Target, a DUF222 domain-containing protein from Gordonia (possibly a single domain of it): MSIESVGPGADSAAGGDDSGRFDSTSDAVQSDWATGVPLGLLGGVDPAAPEGSDTVDVLEGLTRLRCGEAFVAWARYQSIGVLYDRLVVERAASDGLIVDGFSDAAARISGVFAVSRSQAERMIDEAIVLRDDLPQVFGCLREGIVSVEQARLVISRTDLVRGPGTPPEVVAAVDEQ

Starting design, a 75-residue minibinder: SQYEEELKDLIEGIMEIGFPKALRDPDPSEEALREVRRRMRAVVNELISDPELRAEAIREADRQYEEALRELRAR

The site was mostly helical. Binder helix 1 ran from target R157 and L160, past V154, Q150 and the loop around I145, to R66 and C67. Binder helix 2 covered target L134 through V137. All structures and outcomes here were computed predictions, never tested by experiment.

## Candidate 1: I17A

Binder I17, on helix 1, only grazed target R66, I145 and Q150. Predicted binding by the I17A variant fell far behind that of the incumbent, the best design so far. The variant could not be placed reliably, a larger effect than those light contacts explained.

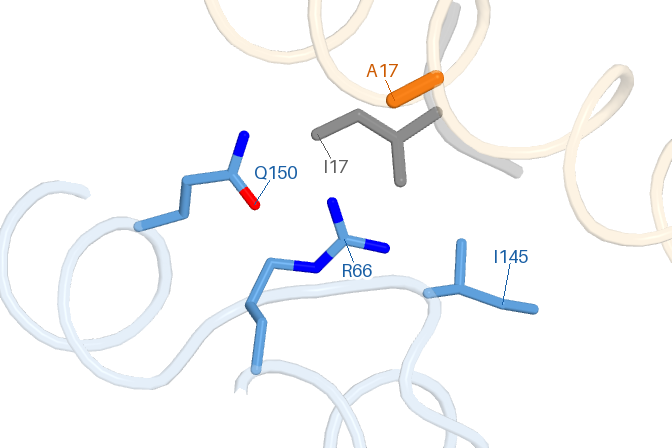
I17A overlaid on the earlier pose, with the old side chain gray, the new one orange, and target R66, I145 and Q150 blue. Dashes in these pictures mark polar contacts in a single prediction; the text follows the consensus of the predictions, so the two can differ.

## Candidate 2: V43A

On helix 2, binder V43 rested against target Q136 and V137. The predicted outcome of V43A was a large loss of affinity. No dependable binding mode emerged, perhaps because alanine left a gap in the nonpolar packing.

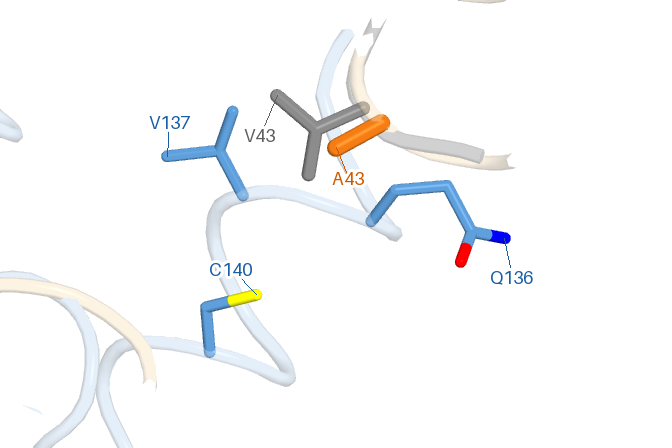
V43A overlaid on the earlier pose, with target Q136, V137 and C140.

## Candidate 3: K21F

Binder K21, on helix 1, touched target C67 and hydrogen-bonded to the E143 backbone. When K21F was introduced into the incumbent, modelled binding was greatly weakened. The ring met target T63 and C67, while binder L7 lost target V154. The missing hydrogen bond, or a helix displaced by the ring, may have been responsible.

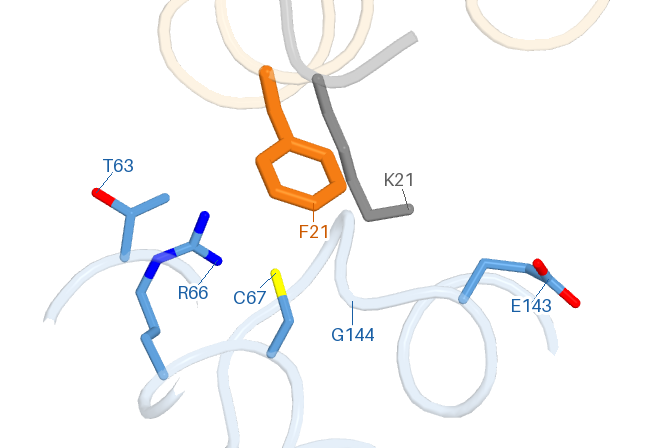
K21F with target T63, R66, C67, E143 and G144.

## Candidate 4: V43S

Serine replaced the binder valine lying against target Q136 and V137. Versus the incumbent, the V43S variant was predicted to be much the weaker binder. Its placement was uncertain, as with alanine, suggesting that this position needed valine's nonpolar bulk.

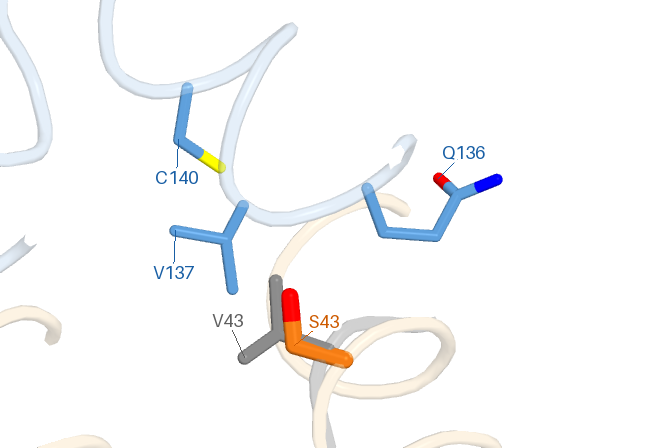
V43S overlaid on the earlier pose, beside target Q136, V137 and C140.

## Candidate 5: G18R

Binder G18, on helix 1, made faint contact with target I145. The prediction made G18R a loser for binding by a wide margin. No convincing complex formed, possibly because arginine could not fit where glycine had allowed a close approach.

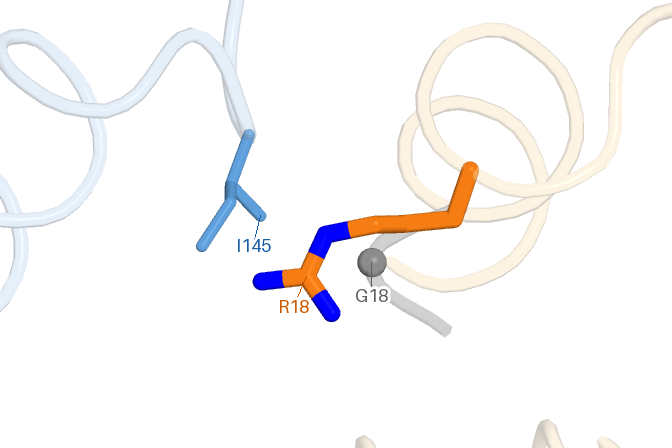
G18R beside target I145.

## Candidate 6: I17T

Threonine replaced the binder isoleucine that skimmed target R66, I145 and Q150. Carrying I17T, the binder was expected to attach more firmly, and it became the incumbent. T17 hydrogen-bonded to target Q150. Unlike alanine, threonine kept a branched shape, and its hydroxyl probably suited this partly polar patch.

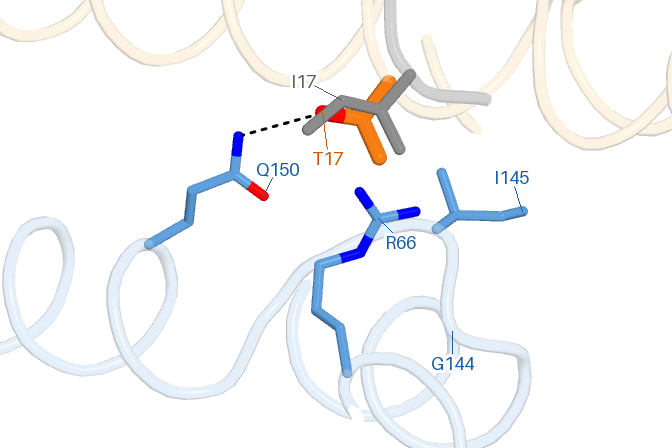
I17T with target R66, G144, I145 and Q150.

## Candidate 7: E46D

Binder E46, on helix 2, lay along target L134, P135 and Q136 and hydrogen-bonded to the backbone of Q136 and V137. Computed binding by the E46D variant trailed far behind the incumbent's. D46 made only glancing contacts, and binder L47 shifted from target V137 and V154 to L134. Aspartate, a methylene shorter, apparently could not reach the backbone amides.

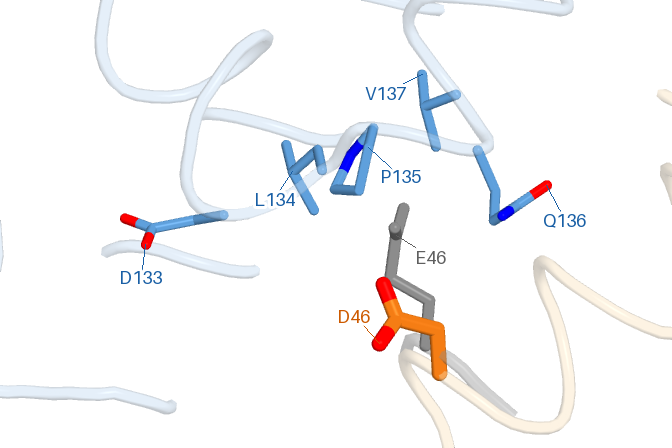
E46D with target D133 through V137.

## Candidate 8: L7M and E46L

Binder L7, on helix 1, leaned on target R157, while binder E46 held the target backbone at Q136 and V137. For L7M with E46L, the prediction was a steep drop in affinity. The binder had no trustworthy placement. Leucine could not supply glutamate's hydrogen bonds, a plausible cause, although the two mutations were not separated.

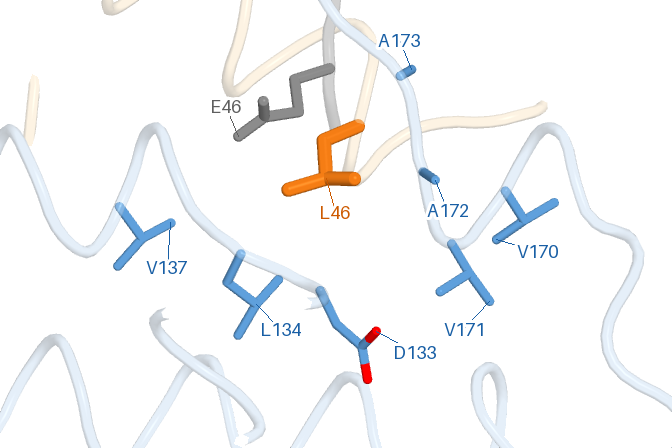
E46L with target D133, L134, V137 and V170 through A173.

## Candidate 9: E6S and L47Y

Binder E6, on helix 1, formed a salt bridge with target R157, and binder L47, on helix 2, contacted target V137 and V154. When E6S and L47Y entered the incumbent, predicted binding was severely weakened. The complex was left poorly defined. Removing the charge, crowding the interface with tyrosine, or both could have been the cause.

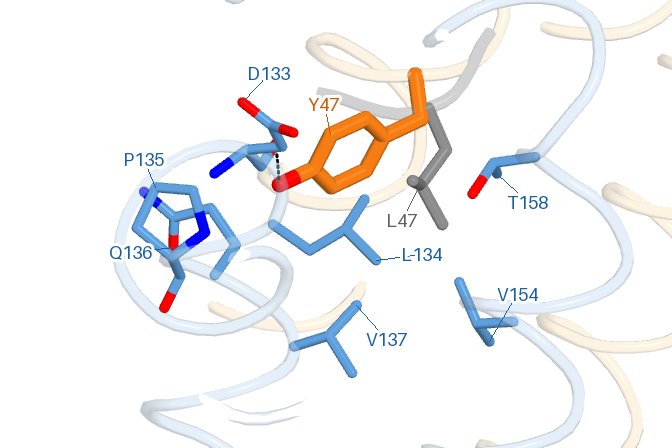
L47Y with target D133 through V137, V154 and T158.

## Candidate 10: A42S

Binder A42, on helix 2, sat against target Q136. Versus the incumbent, the A42S variant was modelled as the weaker binder. S42 still met Q136, so the contacts did not explain the loss. Serine's lower helix propensity may have contributed.

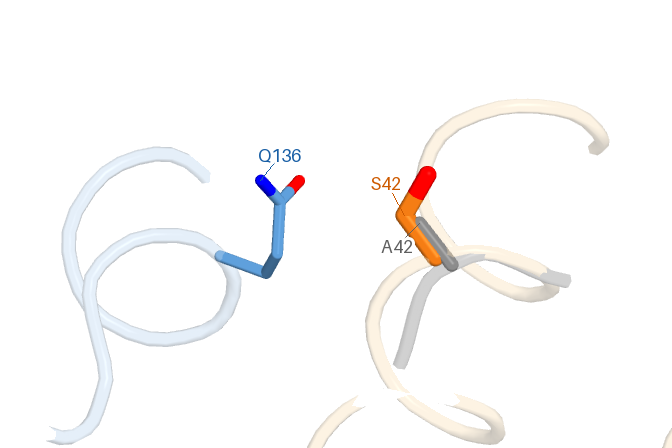
A42S beside target Q136.

## Candidate 11: L47A

This mutation trimmed the binder leucine that touched target V137 and V154. L47A came out about neutral for predicted binding and was not kept. A47 merely brushed target L134 and T158. Helix 1 contacts also shifted: binder E4 replaced Y3 against target V161, and binder T17 replaced I14 against target I145. Leucine's bulk seemed dispensable here.

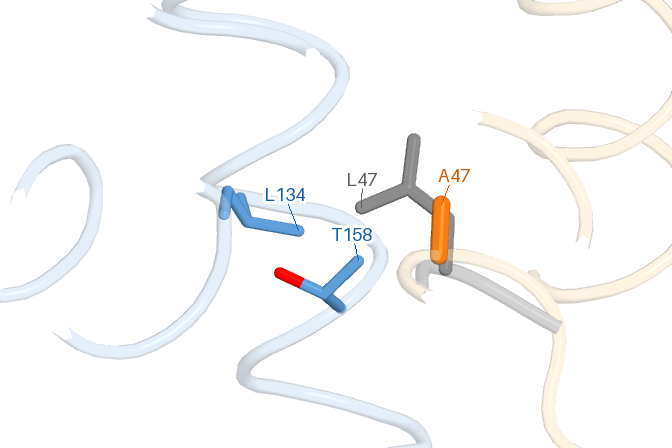
L47A with target L134 and T158, the old binder overlaid on the new pose.

## Candidate 12: R39K

Binder R39, on helix 2, rested on target C140. Carrying R39K, the binder was expected to hold the target more firmly, and the mutation joined I17T in the incumbent. K39 formed a salt bridge with target E143. Since both side chains were positive, the gain probably came from better placement of the charge.

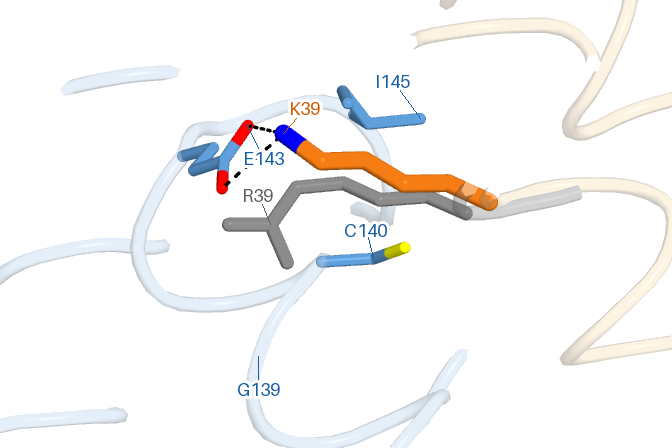
R39K with target G139, C140, E143 and I145.

## Candidate 13: L7Q and G18M

Binder L7 nestled against target V154 and R157, and binder G18 just reached target I145. With L7Q and G18M, predicted binding fell far short of the incumbent's. Q7 kept only R157, and M18 pressed on I145. Binder T17 lost target I145, and binder K21 lost both target C67 and its hydrogen bond to E143. Polarity at position 7 or crowding at 18 could have been responsible, the latter consistent with G18R.

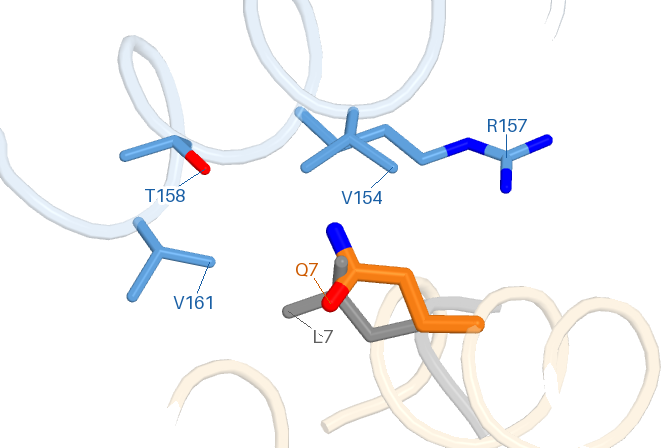
L7Q with target V154, R157, T158 and V161.

## Candidate 14: T17F and L47I

In the incumbent, binder T17 lay against target I145, and binder L47 against target V137 and V154. The predicted outcome of T17F with L47I was a gain of affinity, and both were carried forward. F17 spanned target T63, R66, C67 and I145, while I47 retained V154. Binder L7 and L10 also gained target T158 and Q150, respectively. The ring's broad coverage offered a plausible reason, but neither mutation was tried alone.

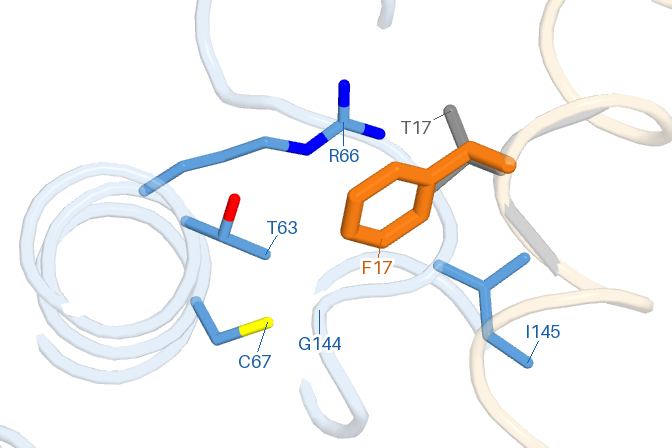
T17F with target T63, R66, C67, G144 and I145, the old binder overlaid on the new pose.

## Candidate 15: K21N

Binder K21 still touched target C67 but no longer showed its hydrogen bond to target E143. When K21N was introduced, computed binding was essentially unchanged, and the incumbent stayed. N21 scarcely reached target T63. Lysine may have mattered little once binder F17 also covered C67.

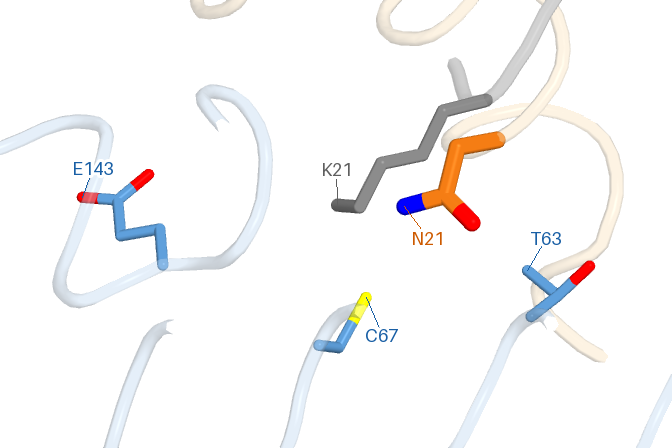
K21N with target T63, C67 and E143.

## The resulting design

The best design overall carried I17F, R39K and L47I relative to the start. It was predicted to bind far better than the starting design, with a confidently modelled interface.

Final sequence: SQYEEELKDLIEGIMEFGFPKALRDPDPSEEALREVRRKMRAVVNEIISDPELRAEAIREADRQYEEALRELRAR

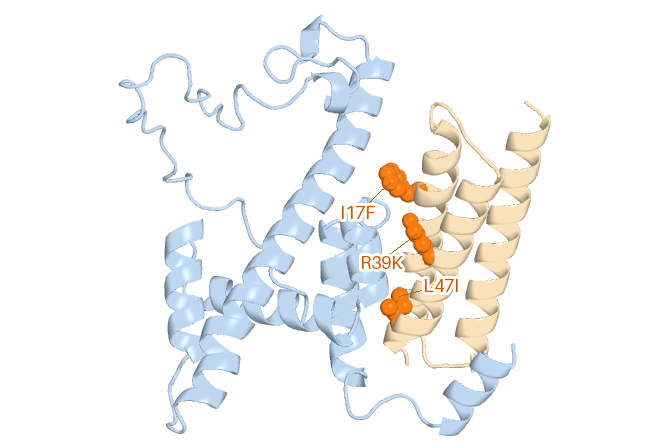
The final complex, with the target pale blue, the binder pale orange, and side chains that differ from the start as orange spheres.

## What the target wanted

On binder helix 1, the predictions favored a nonpolar face of L7, L10 and I14 along the target surface from R157 to I145, with Y3 against target L160 and E6 paired with target R157. Support for these came mainly from contacts, since none was mutated alone. Position 17 did well with a hydrogen-bonding threonine and, alongside I47, with an aromatic ring reaching target T63, R66 and C67. Position 18 was best left as glycine.

On helix 2, they favored lysine at 39 to pair with target E143, alanine at 42 against target Q136, and branched, nonpolar valine at 43 against target V137. Position 46 called for glutamate, long enough to reach the target backbone. Position 47 tolerated alanine, and position 21 on helix 1 tolerated asparagine in the presence of F17.

The predictions argued against alanine at binder position 17, bulk at 18, phenylalanine at 21, serine at 42, a smaller side chain at 43, and a shorter acid at 46.